# Editing a minibinder against ribosomal RNA small subunit methyltransferase G

The binder covered a patch of ribosomal RNA small subunit methyltransferase G formed by the N-terminal helix, a second helical stretch bearing aromatic and aliphatic side chains, and an adjoining loop with acidic residues. The 64-residue minibinder met this surface with its second and third helices and the loop between them.

Target sequence: MTLEEFIQALAQVGIQLSQQQIDQFDRYYQRLIDENQKVNLTAITDRKEVYLKHFFDSLTVLWQEPFDHYQMKLCDVGAGAGFPGIPLKLIHPEIELTIVDSLNKRINFLHQVQEDLGLQGLHLVHGRAEDVGQNPAYRGQFDLVTARAVASLDILAEYCLPLVRKGGYFIALKGGHQQTQEEVAAGQVAIKTLGGKLEGVQCYHLPHQAGERSLVKVQKTLDTPNKYPRKAGKPSKQPIH

Starting binder sequence: MTAQEFIEFLRRLARVDPERAFKARFEWAVNHPGEPLTPEEREEMAEVREEIRRRMREERRRRR

Structure prediction before any mutation:
């Protein structure tokens, strides 16, 4: 996906990028590639591939957009190089974004992105999702929690749902449609236990035959029981069933 | 279907099913990634997006 294709695709959904936003995406790309040579942040480094598989892919959360407004609290769990959180923040600067990641090198990279792009309302948290989800400063505080991580949906639900305020949403960015349906079926008990209700799964293909994508949307309808999230490491070893 | 025809379709759909109109925008974008909009079409699409969002907010308030 070229820059022009990226601009056109967003215009077709009614999002007109300002020149400042165009420059911010370009600076984000340059910082990512420069820092990736020192720290392995992503396997995808080609400009067209980054604009498609990172930037555009991140913005698919806007399809699940339940927001009345963008003055909201977003938490992105395990964001790595800042996906989907940073692209969403660039489109809607009024978002108050918190990024949680356990790897200090990734948090340091995101500090550099914050400085380069002049981002305000970005909060970077070096920590485990399990610990952050028990911290009263973060627990139940977010209108939306996103995750684009390799963990299965039942594990991601334990990381994310404790952070969602009652009436808010958890959105998981997943890949293949069949694998996602299997994860949804296997994750129903975890979602319910954690105070969530599956609202839907949206399936589509990225442009340029770049593969299947699925967005899983879960509403927080009840408070998460105080024992969740469990101690760091427990969710991945013994997912809720 | 042209961009202008799609914009008119969205306007009609938003009156009866704004949630479906919202999702249809995204499906259009992923299927037409390199198709240019005229300056007028870009402005109309932005206006339609805000109208869809306004109607979705109204519909959600009525369901509460």
């Amino acid at each position: 996906m070229t820059l022009e294709e990226f601009i056109q695709a967003l215009a077709q959904v009614g999002i007109q990028l300002s020149q400042q936003q165009i420059d911010q995406f370009d600076r984000y790309y340059q910082r990512l590639i420069d820092e990736n040579q020192k720290v392995n942040l992503t396997a995808i480094t080609d400009r067209k591939e980054v604009y498609l598989k990172h930037f555009f892919d991140s913005l698919t959360v806007l399809w699940q957009e339940p927001f009345d407004h963008y003055q909201m609290k977003l938490c992105d769990v395990g964001a790595g190089a800042g996906f989907p959180g940073i692209p969403l923040k660039l489109i809607h600067p009024e978002i108050e974004l918190t990024i949680v990641d356990s790897l200090n090198k990734r948090i340091n990279f995101l500090h550099q992105v914050q400085e380069d792009l002049g981002l305000q309302g970005l909060h970077l948290v070096h920590g485990r999702a399990e610990d952050v989800g028990q911290n009263p400063a973060y627990r139940g505080q977010f209108d939306l929690v996103t995750a684009r991580a390799v963990a299965s949906l039942d594990i991601l639900a334990e990381y994310c749902l404790p952070l969602v305020r009652k009436g808010g949403y958890f959105i998981a960015l997943k890949g293949g449609h069949q694998q996602t349906q299997e994860e949804v079926a296997a994750g129903q008990v975890a979602i319910k236990t954690l105070g969530g209700k599956l609202e839907g799964v949206q399936c589509y293909h990225l442009p340029h035959q770049a593969g299947e994508r699925s967005l899983v949307k879960v509403q927080k309808t009840l408070d998460t029981p105080n024992k969740y999230p469990r101690k760091a490491g427990k969710p991945s070893k013994q997912p809720i069933h | 279907m042209t961009a202008q025809e799609f914009i008119e379709f969205l306007r009609r759909l938003a009156r009866v099913d704004p949630e479906r109109a919202f999702k249809a925008r995204f499906e259009w974008a992923v299927n037409h990634p390199g198709e240019p909009l005229t300056p007028e079409e870009r402005e109309e699409m932005a206006e339609v997006r805000e109208e869809i969002r306004r109607r979705m907010r109204e519909e959600r308030r009525r369901r509460r």

All structures and binding changes described here were computed, not measured. Each variant was built on, and compared with, the best design up to that point, called the reference. Edited residues always belong to the binder.

## p.Trp28Tyr, p.Leu37Pro, p.Arg53Ile and p.Arg60Pro

Modeling suggested that, with these four edits, the binder retained its affinity. Tyr28 no longer reached target Gln12, while Pro37 kept that contact but gave up target Ala11. Ile53 traded a hydrogen bond to target Tyr70 for packing against Pro66 and Asp68, and Pro60 lost the salt bridge to target Asp68. The lost contacts were perhaps dispensable or offset, and the starting design remained the reference.

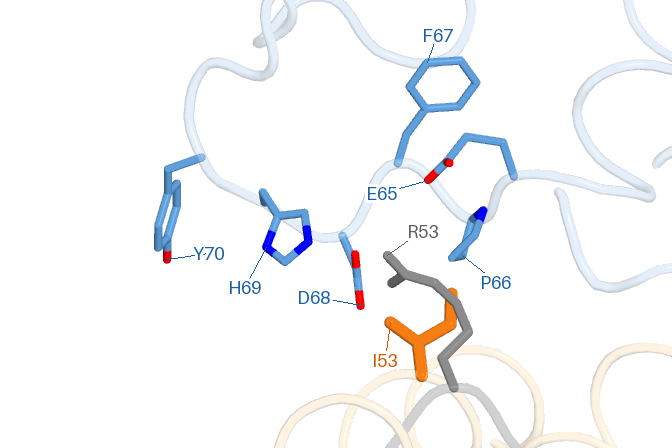
The p.Arg53Ile edit beside target Pro66, Asp68 and Tyr70, with the old side chain gray, the new one orange and target residues blue. Only one of the repeated predictions is pictured each time, with dashes for its possible hydrogen bonds; the text follows the consensus of the predictions, so the two can differ.

## p.Arg42Phe and p.Arg49Trp

This variant was predicted to be an impaired binder and was set aside. In the third helix, Arg42 had hydrogen-bonded to target Gln8, and Arg49 to target His92 while lying against Gly14 and Ile15. Rigid aromatic rings may be poor substitutes for such flexible donors, but the variant could not be placed reliably on the target.

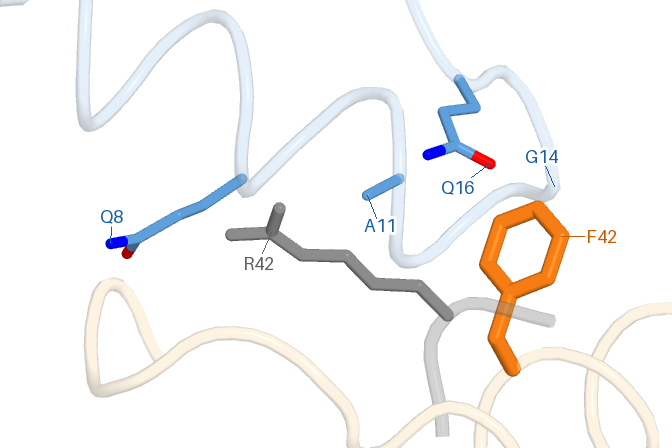
The p.Arg42Phe edit near target Gln8, Ala11 and Gln16.

## p.Phe22Tyr

For this binder, p.Phe22Tyr was predicted to help binding, and it entered the reference. The ring, in the second helix, still rested against target Trp63 and Glu65, and Tyr22 added hydrogen bonds to Glu65 and the Leu62 backbone. Binder Phe26 also left target Tyr204 and reached Val13 and Leu62. Either the new hydroxyl or this repacking could have contributed.

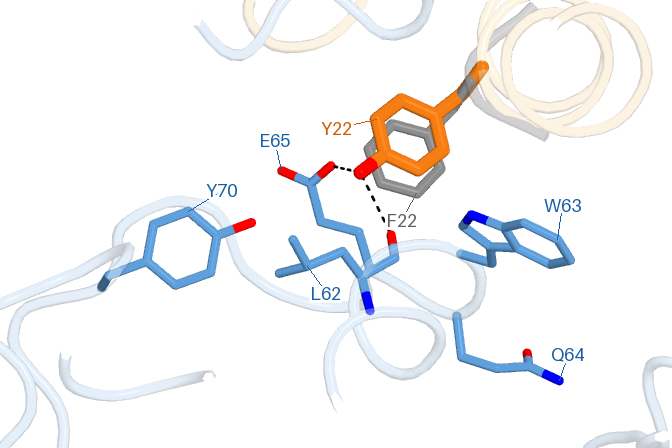
The p.Phe22Tyr edit beside target Leu62, Trp63 and Glu65.

## p.Leu37Glu

The modeled interaction lost much of its strength with p.Leu37Glu, which was discarded. Leu37, in the connecting loop, had covered target Ala11 and Gln12. No trustworthy complex emerged for the variant, but a carboxylate would plausibly be costly to bury against an alanine methyl group.

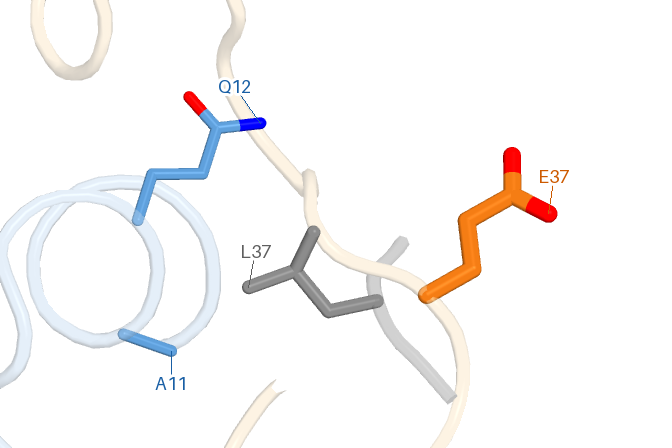
The p.Leu37Glu edit near target Ala11 and Gln12, with the variant laid onto the earlier design's pose.

## p.Trp28Thr

Predicted affinity for p.Trp28Thr was lower than for the reference, which stayed unchanged. Trp28 had leaned on target Gln12, and the variant's placement was uncertain. Tyr28 had earlier lost that contact without an overall penalty, so another explanation is that β-branched threonine suited the second helix poorly.

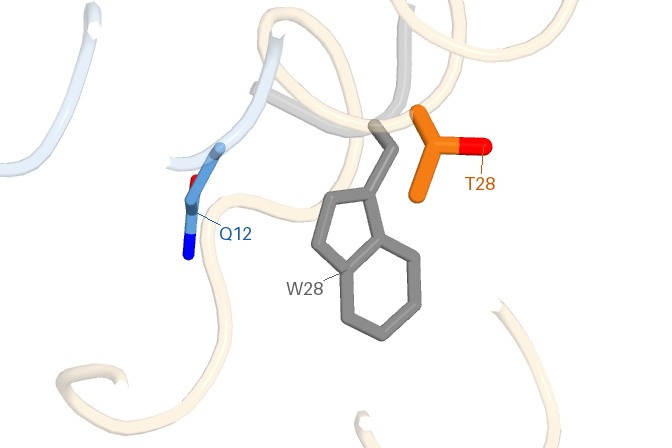
The p.Trp28Thr edit near target Gln12.

## p.Glu19Phe and p.Phe26Trp

Modeling suggested a large gain in affinity from this pair, and both edits were carried forward. Position 19 made no lasting contact before or after. Phe26 had touched target Val13, Leu62 and Trp63, and the larger Trp26 extended this to Phe56, Leu59 and Thr60. Binder Lys23 also gained hydrogen bonds with target Trp63 and Gln64. Fuller occupation of a hydrophobic site is a reasonable inference, although neither edit was tested alone.

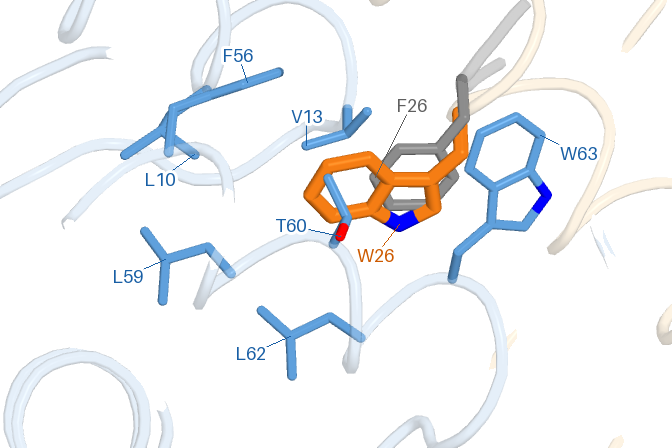
The p.Phe26Trp edit among target Val13, Phe56, Leu59, Thr60, Leu62 and Trp63.

## p.Arg25Met and p.Trp28Arg

The predicted verdict on this pair was an improved binder, which became the reference. Met25 kept nonpolar contact with target Val13 but lost arginine's hydrogen bond to its backbone. Arg28 only grazed target Gln12, to which Trp28 had been hydrogen-bonded. Meanwhile, binder Pro33 settled against target Glu5 and formed backbone hydrogen bonds with Ala9 and Gln12. The benefit may therefore have come indirectly, through a better-seated loop.

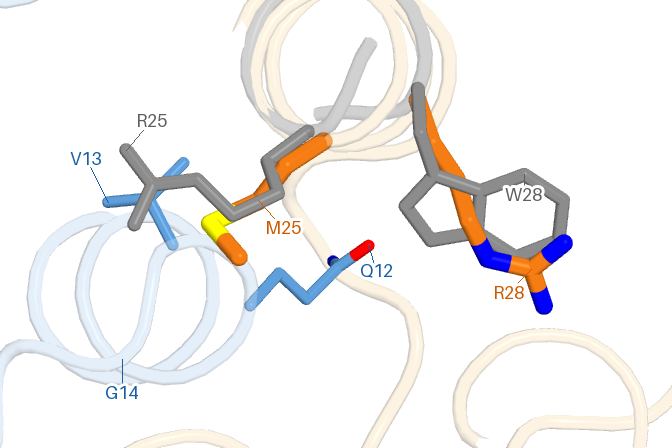
The p.Arg25Met and p.Trp28Arg edits beside target Gln12, Val13 and Gly14.

## p.Ala29Val, p.Leu37Lys, p.Arg42Leu and p.Arg64Gln

Together, these edits were expected to hinder binding severely, and none was kept. Val29 pressed more closely on target Ala9, Gln12 and Val13. Lys37 lost target Ala11, Leu42 lost target Gln16, and Gln64 gave up only a marginal contact. The result echoed the earlier charged replacement of Leu37, but crowding by Val29 could also have mattered.

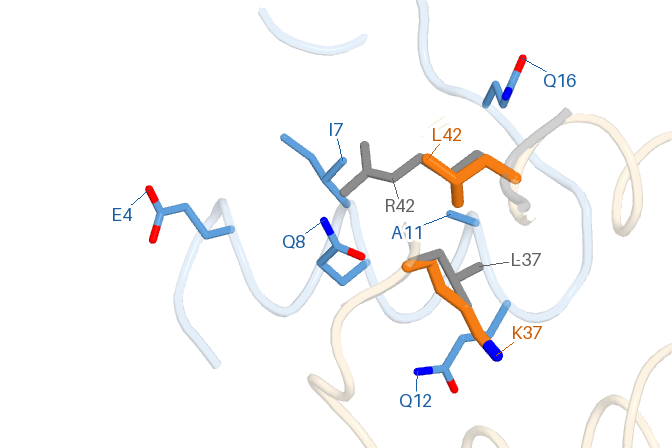
The p.Arg42Leu and p.Leu37Lys edits near target Ala11, Gln12 and Gln16.

## p.Pro33Asn, p.Gly34Lys, p.Glu35Leu and p.Ala46Met

This variant's computed interaction was weaker than that of the reference, which was retained. Asn33 lost proline's packing against target Glu5 and Pro207 and its backbone bonds to Ala9 and Gln12. Lys34 reached target Ala9 and Gln12, Leu35 preserved a backbone bond to Gln12, and Met46 added target Gly14. These additions apparently did not repay the disturbance to the loop, whose shape proline and glycine may have supported.

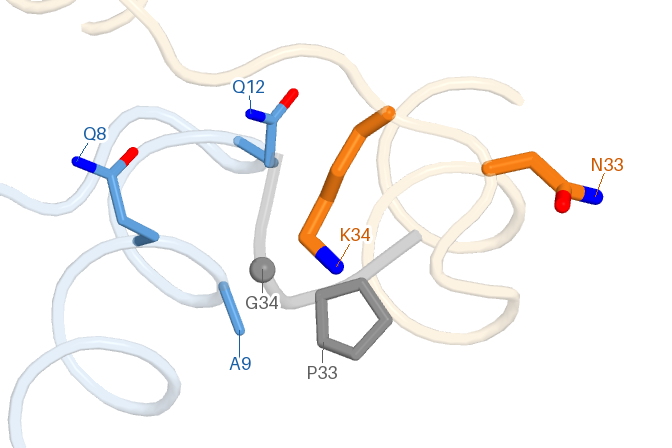
The p.Pro33Asn and p.Gly34Lys edits near target Gln8, Ala9 and Gln12, with the old binder laid onto the new pose.

## p.Tyr22Leu, p.Met25Phe, p.Arg28Lys and p.Arg53Tyr

Against the reference, this combination had lower predicted affinity and was dropped. Leu22 and Tyr53 only skimmed the target, losing hydrogen bonds to the Leu62 backbone and the Pro66 and Phe67 backbone, respectively. Phe25 added contact with target Gln12, while Lys28 drifted out of reach. Binder His32 and Pro33 also lost backbone bonds, so the loosening was too widespread to assign to one edit.

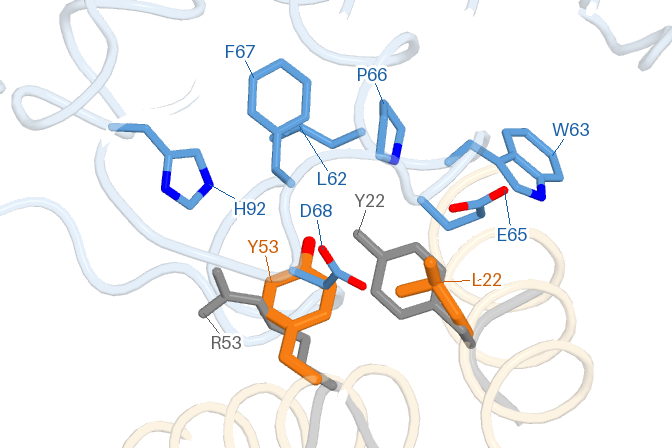
The p.Arg53Tyr and p.Tyr22Leu edits near target Leu62, Trp63, Phe67 and Asp68.

## p.Met25His, p.Pro33Ala, p.Gly34Ala and p.Ala46Glu

Modeling suggested that these edits cost the binder much of its affinity, so the reference stood. No dependable arrangement was found for the complex. Polar residues had replaced Met25 against target Val13 and Ala46 against target Gln16, and the loop had again lost its proline and glycine. Any of these changes could have been responsible.

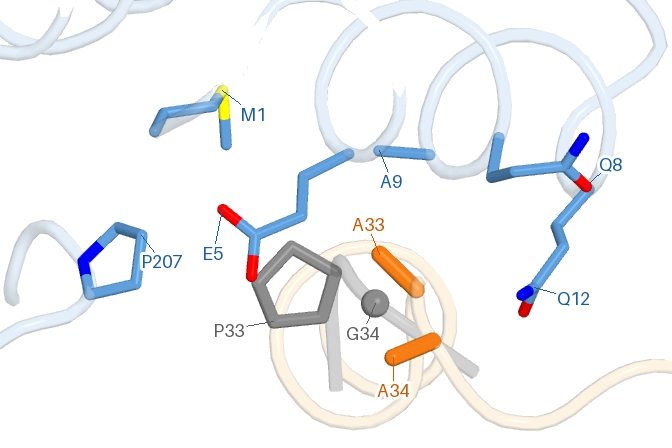
The p.Pro33Ala and p.Gly34Ala edits near target Glu5, Ala9, Gln12 and Pro207.

## p.Arg53Ala

The p.Arg53Ala variant was predicted to be an equivalent binder and was not adopted. Ala53 still touched target Asp68 but lost the hydrogen bonds to the Pro66 and Phe67 backbone. Binder Arg49 took over bonding to Pro66, and binder Arg57 formed a salt bridge with Asp68. Neighboring arginines thus seemed able to compensate.

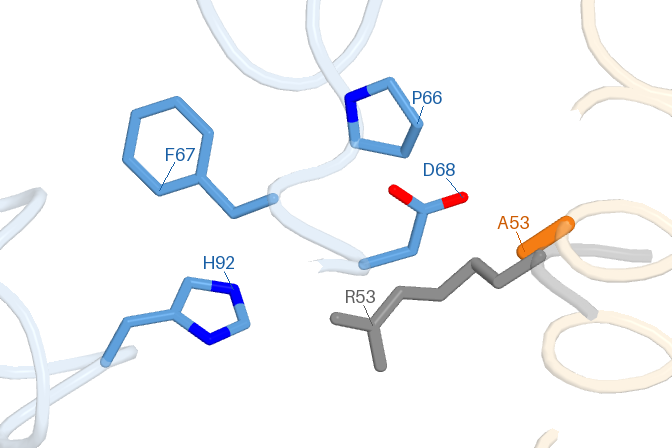
The p.Arg53Ala edit beside target Pro66, Phe67 and Asp68.

## p.Tyr22Phe and p.Met56Val

In the model, this pair was essentially neutral for binding, leaving the reference unchanged. Phe22 stayed against target Leu62 and Trp63 without the hydrogen bond to Leu62, and the shorter Val56 no longer reached target Pro66. The hydroxyl that had helped earlier appeared dispensable here, perhaps because other contacts had since developed.

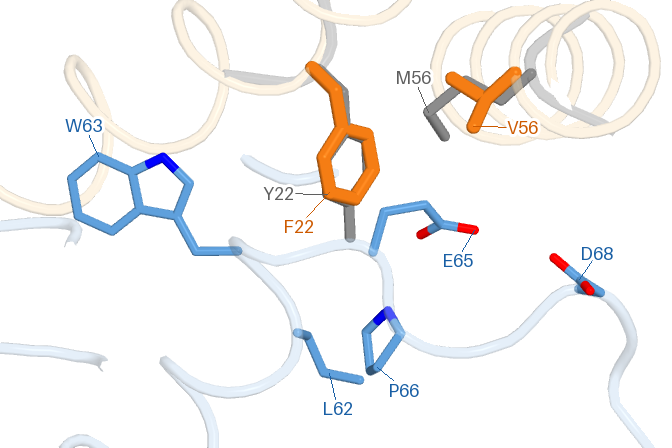
The p.Tyr22Phe and p.Met56Val edits near target Leu62, Trp63, Glu65 and Pro66.

## p.Trp26Leu, p.Gly34Ser, p.Glu35Leu and p.Pro36Thr

The predicted interaction weakened sharply with these edits, and they were discarded. Leu26 held target Val13 and Trp63 but fell short of Thr60 and Leu62. In the loop, Ser34 only brushed target Glu5, Leu35 lost the backbone bond to Gln12, and Thr36 moved against Gln8. Binder Pro33 lost its backbone bonds too. An underfilled hydrophobic site and a displaced loop were both plausible causes.

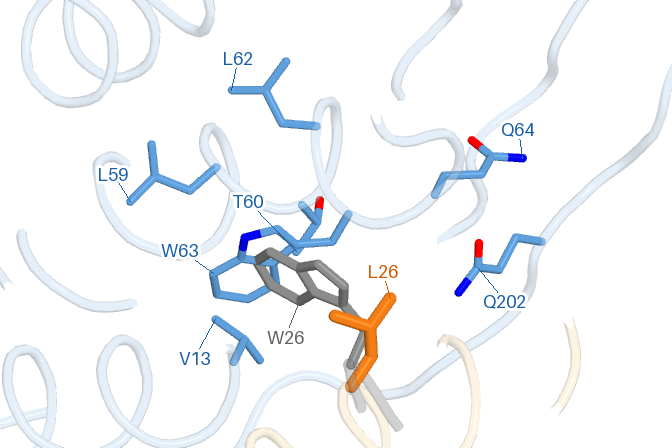
The p.Trp26Leu edit among target Val13, Thr60, Leu62 and Trp63.

## p.Tyr22His, p.Val30Ile, p.Arg53Leu and p.Met56Ile

Computed affinity was higher for this variant, which became the reference. His22 kept the hydrogen bond to the target Leu62 backbone and added one to that of Trp63. Ile30 retained target Phe56 and Trp63 and reached Tyr204. Leu53 gave up arginine's hydrogen bonds, but both it and Ile56 lay against target Pro66 and Asp68, while binder Arg60 gained a salt bridge to target Glu65. Several modest gains in fit may have added up.

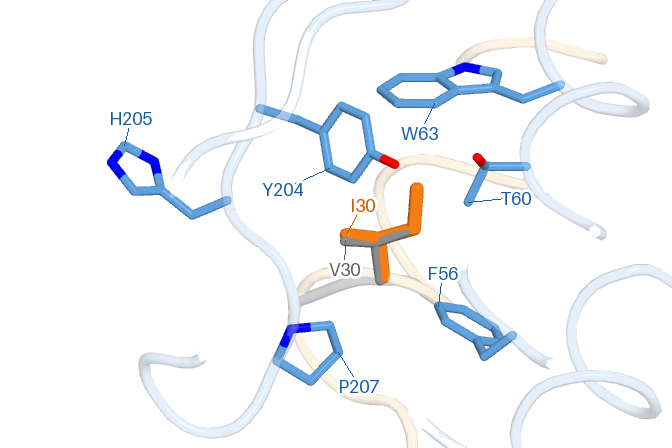
The p.Val30Ile edit near target Phe56, Trp63 and Tyr204.

## p.His22Glu

Modeling suggested that affinity was about the same after p.His22Glu, so histidine stayed. Glu22 still touched target Trp63, but lost the backbone hydrogen bonds and sat near the like-charged target Glu65. Binder Ile30 gained contact with target Pro207, and binder Arg49 bonded to the target Val13 backbone. These shifts may have compensated, though the contacts do not clearly explain the tolerance.

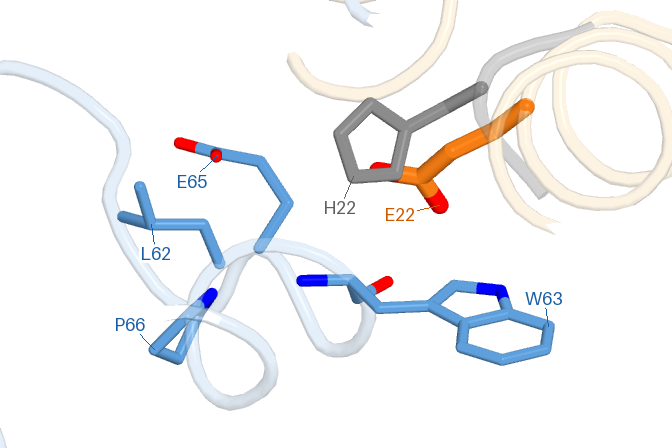
The p.His22Glu edit beside target Leu62, Trp63 and Glu65.

## p.Ile30Trp, p.Pro36Tyr, p.Arg42Tyr and p.Met45Thr

The prediction for this variant was a severely impaired binder, and it was not kept. Its position on the target could not be established. Trp30 may have overfilled the space beside target Phe56, Trp63 and Tyr204. Tyr36 and Tyr42 also added rings near target Gln8 and Ala11, and Thr45 shortened a side chain that had covered target Gln12 and Gly14.

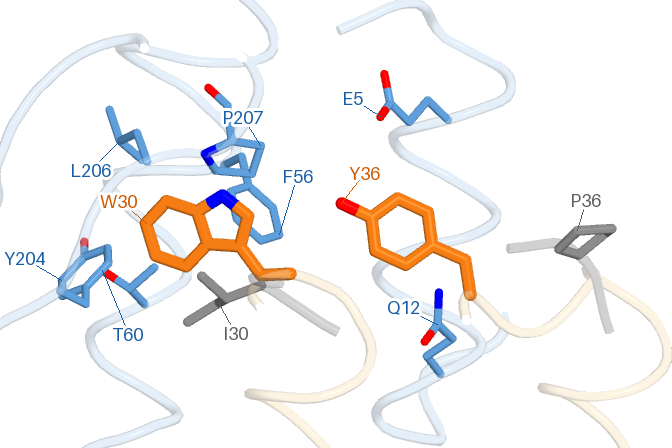
The p.Ile30Trp and p.Pro36Tyr edits near target Gln12, Phe56 and Tyr204, with the variant laid onto the earlier design's pose.

## The final design and the target's preferences

The best design carried p.Glu19Phe, p.Tyr22His (following p.Phe22Tyr), p.Arg25Met, p.Phe26Trp, p.Trp28Arg, p.Val30Ile, p.Arg53Leu and p.Met56Ile. Its interface was modeled with confidence, and its predicted binding was far better than at the start.

Final binder sequence: MTAQEFIEFLRRLARVDPFRAHKAMWERAINHPGEPLTPEEREEMAEVREEILRRIREERRRRR

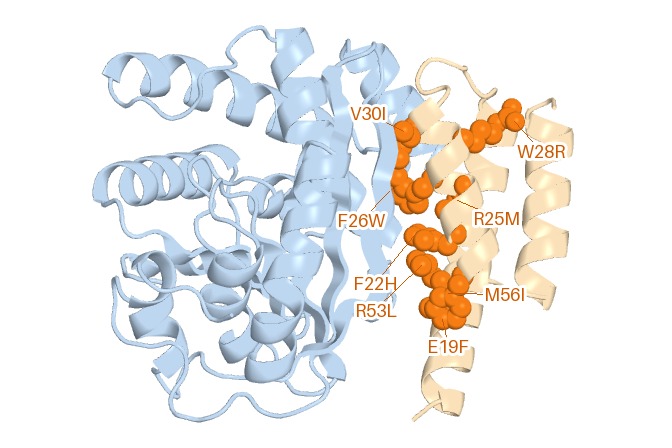
The whole final complex, with the target pale blue, the binder pale orange and side chains that differ from the start as orange spheres.

The predictions favored a hydrophobic core on the binder's second helix: tryptophan at 26 against target Val13, Leu59, Leu62 and Trp63, flanked by methionine at 25 and a medium aliphatic residue at 30. A ring able to donate a hydrogen bond suited position 22, although that position became fairly tolerant.

Against the target's first helix, they favored keeping binder Pro33 and Gly34 in a loop whose backbone bonded to target Ala9 and Gln12, with an uncharged residue such as leucine at 37. On the third helix, aliphatic residues at 53 and 56 fitted against target Pro66 and Asp68, with arginines nearby at 49, 57 and 60 supplying polar contacts. Position 53 did not need its charge.

The clearest things to avoid were glutamate at 37 and threonine at 28, each predicted to weaken binding on its own. Shrinking Trp26, replacing Pro33 or Gly34, and putting aromatic rings at 30, 42 or 49 were also disfavored, but only in combination with other edits, so those cautions remained less certain.